Substitutions in a minibinder against a rhodanese domain

Target, a rhodanese domain-containing protein from Acuticoccus sediminis: MTRQVFRHIDVADALTLLDSPGIRVFDIRDKGSYDKRHVDGARHLTILDFETVIKTTARDTVVLVYCYHGFASQEYAAAFCDFGFQTVYSLDGGFEAWAQAVDQPPVRGDAGWLARGQRGAAPRHAAAG

Starting binder, 87 residues: QSDEEERRAAERMEAKLAALSPERRAEVLNKLKKLVDKNVKDPRMRSLYKRLINQIIKGNFDGNSMDHLREPELRAVRKELKRELGE

Predicted structure:
């Protein structure tokens, strides 16, 4: 049986991933931080309920895990893989990076745009390779 | 109320770990990994706990690094950490 390895994902790609039907997003920060603000649709996950979650979630579910800064979420993502989950991501930079990006959209077009000043940047024509 | 006290306690414990020399931090935390092996039956859960401890050894503190110590099966690990940190 092929053992899966979790994948790193940055915020720009995660924002697209969040539109996937049936995705499960887990916030492993403390309850107070989760209640104050979290990624839309995220569920709070503690170590105390981790085994219940893996027993009740289909193995083909796409899983995204995040913490404050992206360290602990990597270990939880690896654990989901150890329990047989096929597609698991850990959010690089965690909630801090997500909040920063949502509150101040990317400047360099990591999601397919935006130098300072948007589409008015260079007069470069798209036809030239 | 008790959530705020737990949060402050976790912050104190992380601060104590960060203040240790890298060598002392590794010494303390490697003892905890041995206790994880002794107390945790499921090898997948053992792997998770030890990897979280390894993040702390590397100096990667995520504000929630001590959350796994709330597991009842890690009671011995939690007690040993408190003893090593003078809690």
């Amino acid at each position: 049986m092929t053992r899966q390895v979790f994948r790193h994902i940055d915020v720009a790609d995660a924002l697209t991933l969040l539109d996937s039907p049936g995705i499960r997003v887990f916030d492993i920060r403390d309850k107070g931080s989760y209640d104050k603000r979290h990624v839309d649709g995220a569920r709070h996950l503690t170590i105390l309920d981790f085994e219940t979650v893996i027993k009740t979630t289909a193995r083909d579910t796409v899983v995204l895990v995040y913490c404050y800064h992206g360290f602990a979420s990597q270990e939880y993502a690896a654990a989901f893989c150890d329990f047989g989950f096929q597609t698991v991501y850990s959010l690089d930079g965690g909630f801090e990076a997500w909040a920063q990006a949502v509150d101040q959209p990317p400047v360099r077009g990591d999601a397919g745009w935006l130098a300072r000043g948007q589409r008015g940047a260079a007069p470069r024509h798209a036809a030239a390779g | 109320q008790s959530d705020e006290e737990e949060r402050r306690a976790a912050e104190r414990m992380e601060a104590k770990l960060a203040a240790l020399s890298p060598e002392r931090r590794a010494e303390v935390l490697n003892k905890l990994k041995k206790l994880v092996d002794k107390n945790v039956k499921d090898p997948r859960m053992r792997s998770l706990y030890k990897r979280l401890i390894n993040q702390i050894i590397k100096g990667n503190f995520d504000g929630n690094s001590m959350d796994h110590l709330r597991e009842p099966e890690l009671r011995a690990v939690r007690k040993e950490l408190k003893r090593e940190l003078g809690e």

The site on the target combines a hydrophobic, largely helical surface (Ile47, Leu48, Phe50, Phe71, Ala72, Tyr76, Ala79, Phe83) with the acids Glu51, Glu75 and Asp82 and loop residues including Ile28, Tyr68 and His69. The binder meets it with its third helix and nearby loops. All structures and binding effects here are computed, not measured, and may be mistaken.

Each variant is built from and compared with the incumbent, the best design so far. Substitutions always refer to the binder.

1. What does p.Arg51Val do in helix 3? Result: The variant is predicted to bind far more weakly. Arg51 lies against the target's Glu75 and forms a salt bridge with it, whereas the valine variant has no reliable modelled pose. Valine is short and uncharged, so losing the reach to that acid is a likely cause.

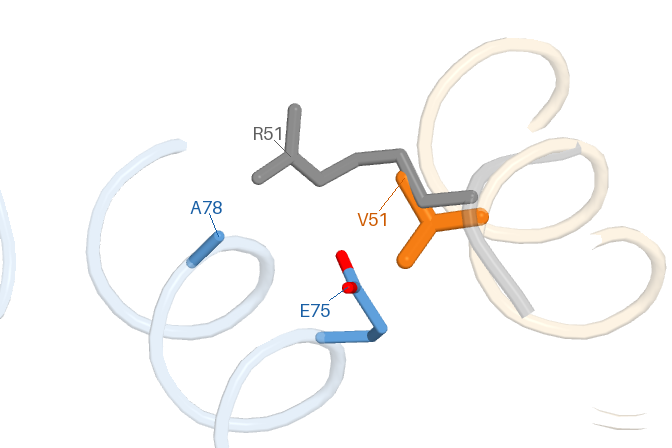
The p.Arg51Val variant overlaid on the incumbent's pose near target Glu75 and Ala78, with the old side chain gray, the new one orange and target residues blue. Dashes in these pictures mark polar contacts in a single prediction; the text goes by what most predictions agree on, which may be fewer bonds.

2. How does p.Arg44Phe, earlier in the same helix, fare? Result: It ranks far worse. Arg44 rests on the target's Asp82 and Phe83, and with phenylalanine the binder cannot be placed with confidence. A ring might seem a natural partner for Phe83, but it removes a positive charge beside Asp82.

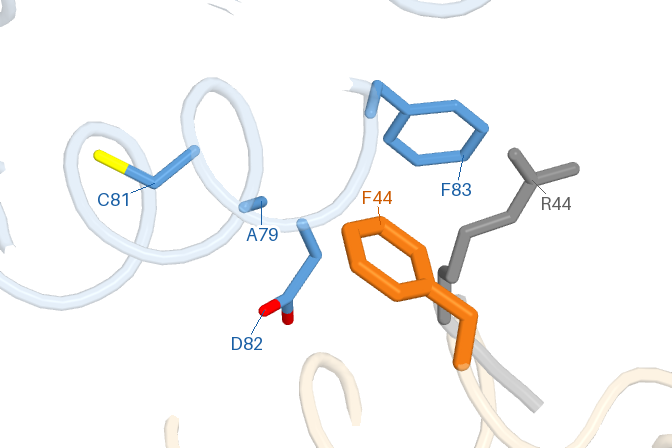
The p.Arg44Phe variant overlaid on the incumbent's pose near target Ala79, Asp82 and Phe83.

3. What follows from p.Asp67Thr in helix 4? Result: This is expected to be a weaker binder. Neither side chain touches the target consistently. Elsewhere, binder Leu52 loses target Ala72, and binder Asn60 and Asp62 lose target Phe71. The effect seems indirect, perhaps through a shift in the neighbouring loop.

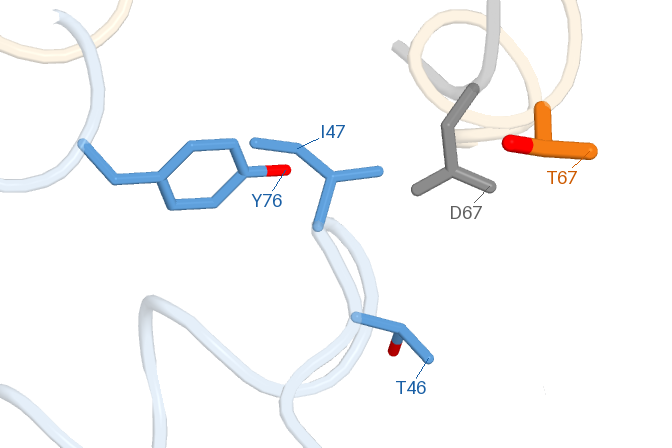
Position 67 in p.Asp67Thr, with target Thr46, Ile47 and Tyr76.

4. What happens with p.Arg44Trp? Result: The variant underperforms badly in silico. Arginine's contacts with target Asp82 and Phe83 give way to an uncertain pose. Like phenylalanine, tryptophan puts a rigid, neutral ring where a flexible cation was, which probably suits the acidic neighbour poorly.

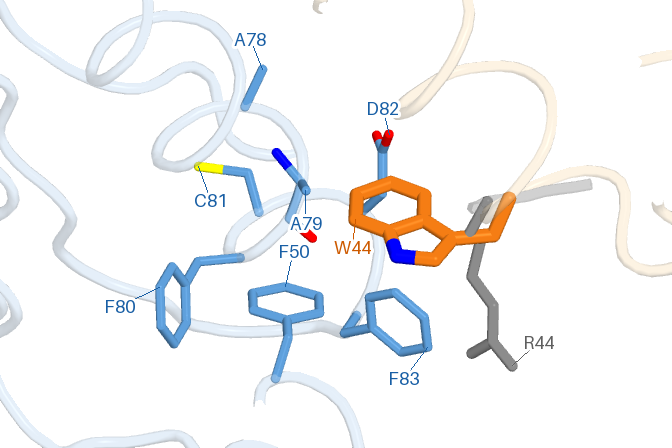
The p.Arg44Trp variant overlaid on the incumbent's pose near target Phe50, Asp82 and Phe83.

5. How does p.Leu48Ile in helix 3 compare? Result: The substitution is predicted to be highly damaging. Binder Leu48 nestles against target Glu75, Tyr76 and Ala79, but its isomer yields no dependable complex. Isoleucine is similarly hydrophobic yet branches next to the backbone, which suggests that shape matters here.

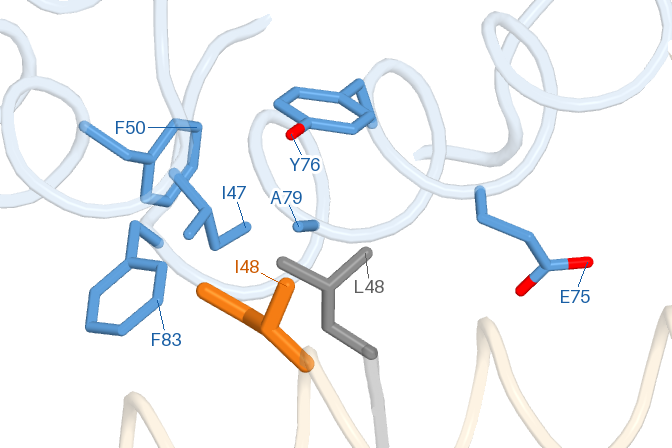
Position 48 in p.Leu48Ile, with target Ile47, Phe50, Glu75, Tyr76 and Ala79.

6. What about p.Leu48Pro together with the loop substitution p.Glu71Ala? Result: The pair ranks far worse, and no convincing pose emerges. In the incumbent, binder Leu48 touches target Glu75, Tyr76 and Ala79, while binder Glu71 touches target Ile47 and Leu48. Proline tends to disrupt helices and alanine offers little surface, so either could contribute.

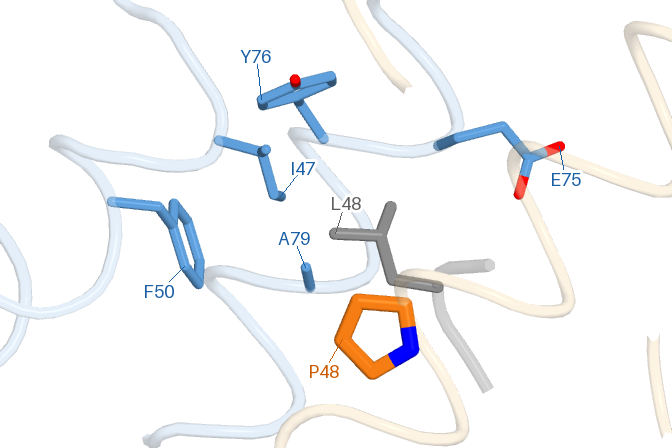
The p.Leu48Pro substitution, with target Ile47, Phe50, Glu75, Tyr76 and Ala79.

7. What is the effect of p.Leu52Gly in helix 3? Result: Much weaker binding is predicted. Leu52 covers target Ala72, Glu75 and Tyr76, and the glycine variant finds no well-defined placement. Removing the side chain probably leaves a gap at the interface and loosens the helix.

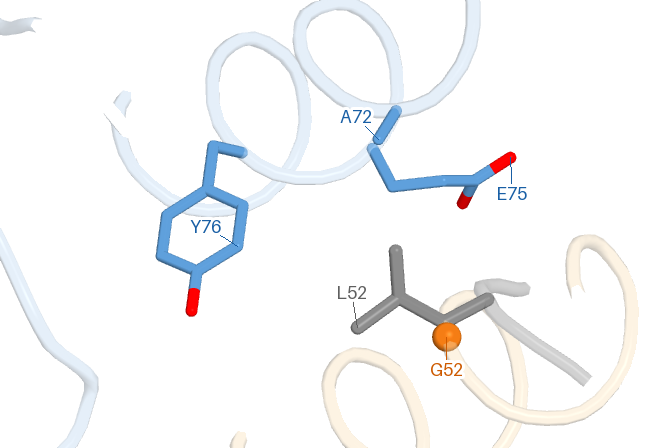
Position 52 in p.Leu52Gly, with target Ala72, Glu75 and Tyr76.

8. How does the loop respond to p.Gly63Asn? Result: The variant ranks worse. Gly63 only grazes target Tyr68, and asparagine brushes Tyr68 and Asp30. Next door, binder Asp62 loses its hydrogen bonds to the backbone of target His69 and Ala72, along with its contact with Phe71. Glycine may permit a loop shape that asparagine adopts less easily.

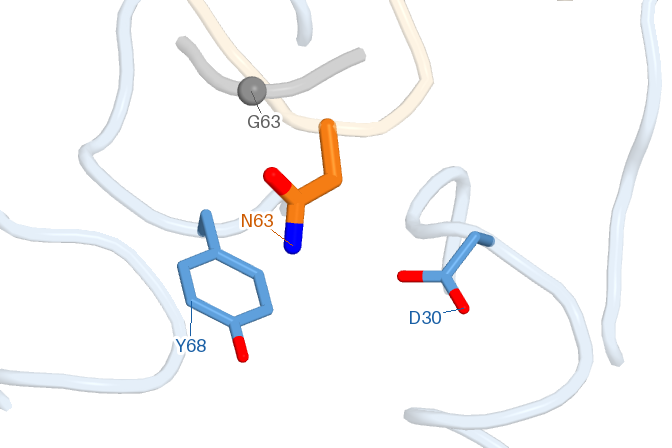
Position 63 in p.Gly63Asn, with target Asp30 and Tyr68.

9. What comes of combining p.Ala9Arg in helix 1 with p.Leu48Phe? Result: This variant is predicted to bind far more tightly, and it becomes the incumbent with both substitutions. Position 9 has no lasting target contact before or after. Phe48 keeps leucine's partners, target Glu75, Tyr76 and Ala79, and also reaches Ile47 and Phe50. Binder Phe61 gains target Ala72 as Leu52 lets go of it, and binder Asp62 loses target Cys67 and its bond to the His69 backbone. Fuller filling of the hydrophobic surface is a plausible explanation, although neither substitution is tested alone.

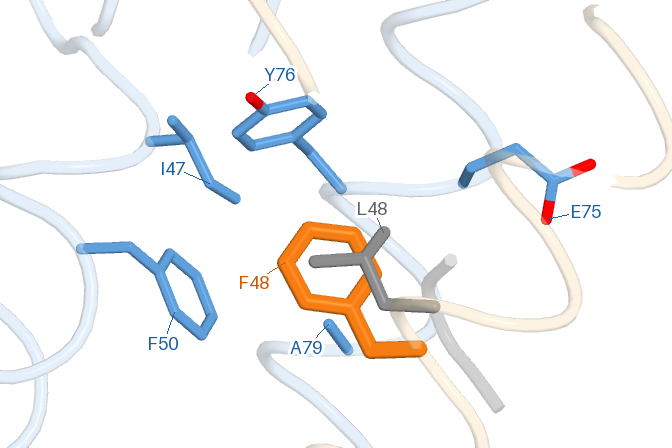
The p.Leu48Phe substitution, with target Ile47, Phe50, Glu75, Tyr76 and Ala79.

10. What does p.Arg51Lys change? Result: A weaker binder is expected. In the new incumbent, Arg51 forms salt bridges with target Glu75 and Asp82 and hydrogen-bonds to the Glu75 backbone. Lysine merely lies against Glu75. Binder Asn64 gains a bond to the target's Ile28 backbone, while binder Glu71 loses target Leu48. Positive charge alone appears insufficient, probably because arginine's longer, forked end can engage several partners.

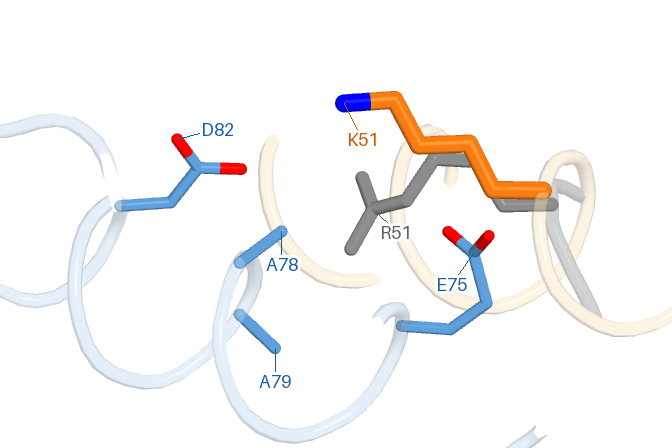
Position 51 in p.Arg51Lys, with target Glu75, Ala78, Ala79 and Asp82.

11. How do p.Arg51Ile and the loop substitution p.Phe61Leu fare together? Result: They are predicted to be severely damaging, and the pose becomes unreliable. Isoleucine cannot reproduce Arg51's salt bridges to target Glu75 and Asp82, and leucine replaces a ring that rests on target Ala72. The outcome fits the earlier variants at position 51, but the share of each substitution is unknown.

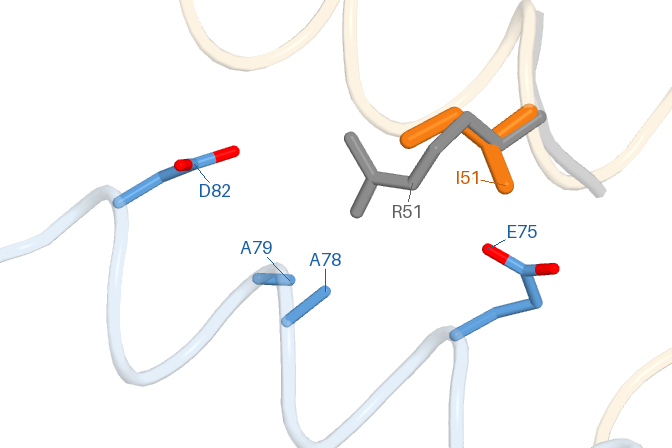
The variant carrying p.Arg51Ile overlaid on the incumbent's pose near target Glu75 and Asp82.

12. What is the outcome of p.Phe48Tyr? Result: It underperforms the incumbent by a wide margin in silico. Phe48 sits among target Ile47, Phe50, Glu75, Tyr76 and Ala79, and with one added hydroxyl no trustworthy pose remains. This mostly nonpolar spot may lack either room or a hydrogen-bonding partner for that group.

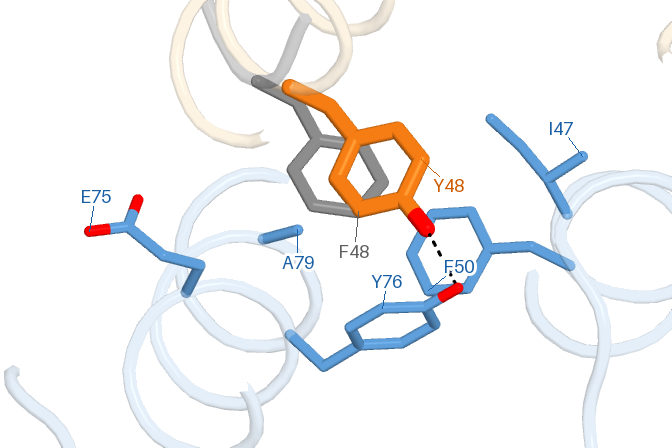
Position 48 in p.Phe48Tyr, with target Ile47, Phe50, Glu75, Tyr76 and Ala79.

13. What happens when p.Arg44Tyr accompanies p.Phe61Ile? Result: The combination ranks far worse. Tyr44 stays against target Asp82 and Phe83 and even hydrogen-bonds to Asp82, but Ile61 loses phenylalanine's contact with target Ala72. Binder Asp62 regains its bond to the target's His69 backbone, while Arg51 loses its bond to the Glu75 backbone. New hydrogen bonds do not guarantee a better design. The missing charge at 44, the missing ring at 61 or both could be responsible.

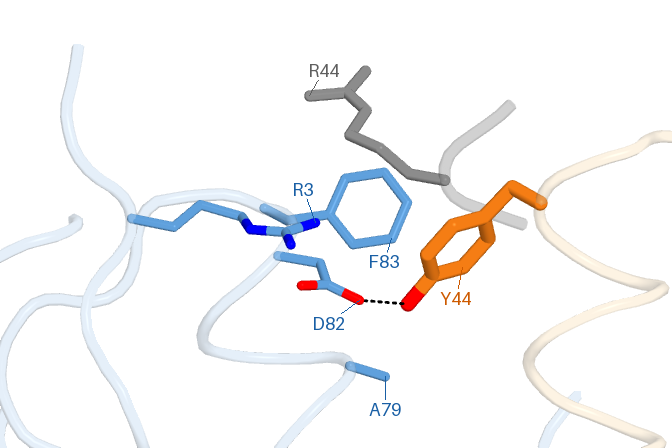
The p.Arg44Tyr substitution, with target Ala79, Asp82 and Phe83.

14. What does the loop charge reversal p.Arg70Glu do? Result: It is predicted to be advantageous and is carried forward. Both side chains only skim target Ile47 and Leu48. Contact with target Leu48 passes from binder Glu71 to Pro72, hinting at a small loop adjustment, but the contacts do not explain the gain.

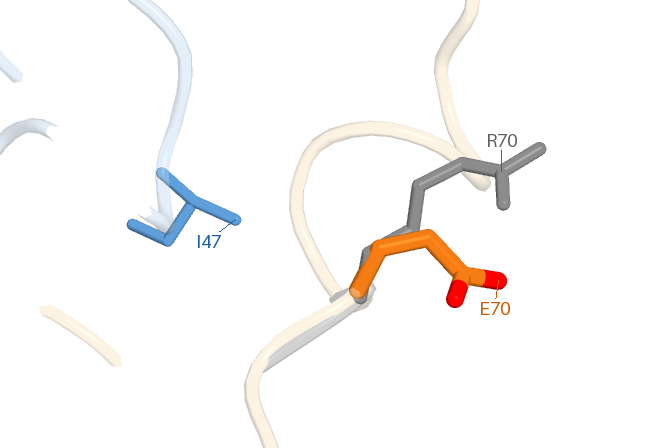
Position 70 in p.Arg70Glu, with target Ile47.

15. How does the adjacent p.Glu71His compare? Result: The variant is expected to be a stronger binder and takes over as incumbent. Binder Glu71 touches target Ile47 but sits near the like-charged target Glu51. Histidine contacts both Ile47 and Leu48 of the target, while binder Pro72 releases the latter. Relief of repulsion and a ring against these hydrophobic side chains may both help.

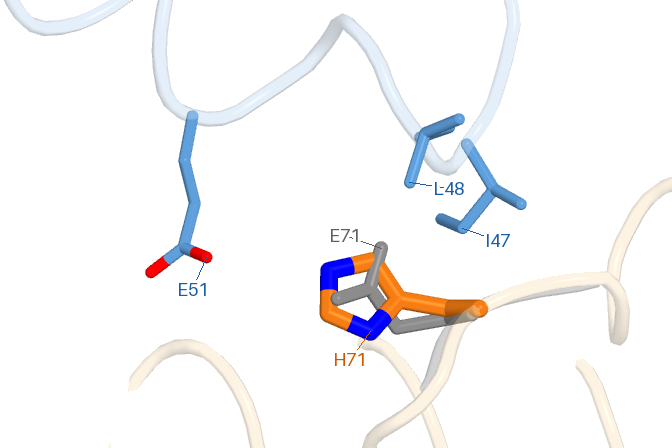
Position 71 in p.Glu71His, with target Ile47, Leu48 and Glu51.

16. What is the effect of p.Arg44Met? Result: The variant is predicted to bind more weakly. Methionine keeps arginine's contacts with target Asp82 and Phe83, and is likewise long and flexible. Every replacement tried here is neutral, which suggests that a positive charge near Asp82 helps, even though no salt bridge from Arg44 is modelled.

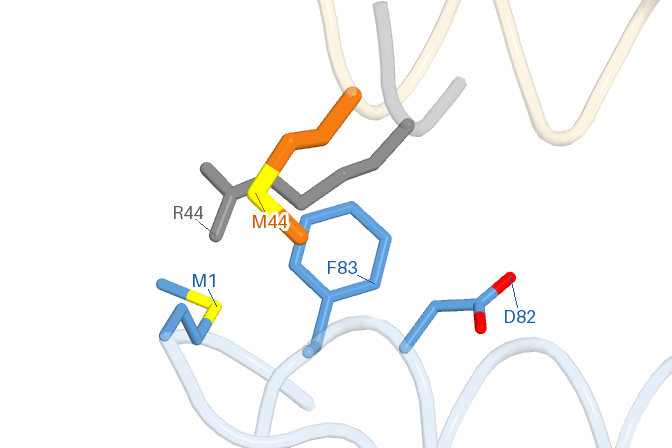
Position 44 in p.Arg44Met, with target Asp82 and Phe83.

The best design overall is variant 15, carrying p.Ala9Arg, p.Leu48Phe, p.Arg70Glu and p.Glu71His. It ranks far better than the start, and its interface is predicted with confidence.

Final binder: QSDEEERRRAERMEAKLAALSPERRAEVLNKLKKLVDKNVKDPRMRSFYKRLINQIIKGNFDGNSMDHLEHPELRAVRKELKRELGE

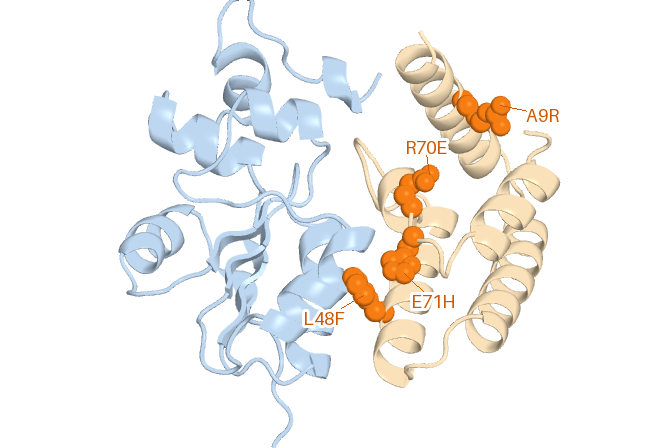
The whole final complex, with the target pale blue, the binder pale orange and the side chains that differ from the start as orange spheres.

What does this target want from a binder? The predictions favor an interface built on helix 3. That means arginine at 44 beside target Asp82 and Phe83, arginine at 51 bridging target Glu75 and Asp82, and leucine at 52 against target Glu75 and Tyr76. At 48 they favor phenylalanine, introduced alongside Arg9, against target Ile47, Phe50, Tyr76 and Ala79.

Around that helix, they favor keeping binder Gly63 and Asp67, with glutamate at 70 and histidine at 71, where an acid would sit close to target Glu51. Keeping binder Phe61 on target Ala72 seems prudent, though it is only changed in pairs. The predictions argue against neutral residues at 44 and 51, lysine at 51, isoleucine, tyrosine or probably proline at 48, and glycine at 52.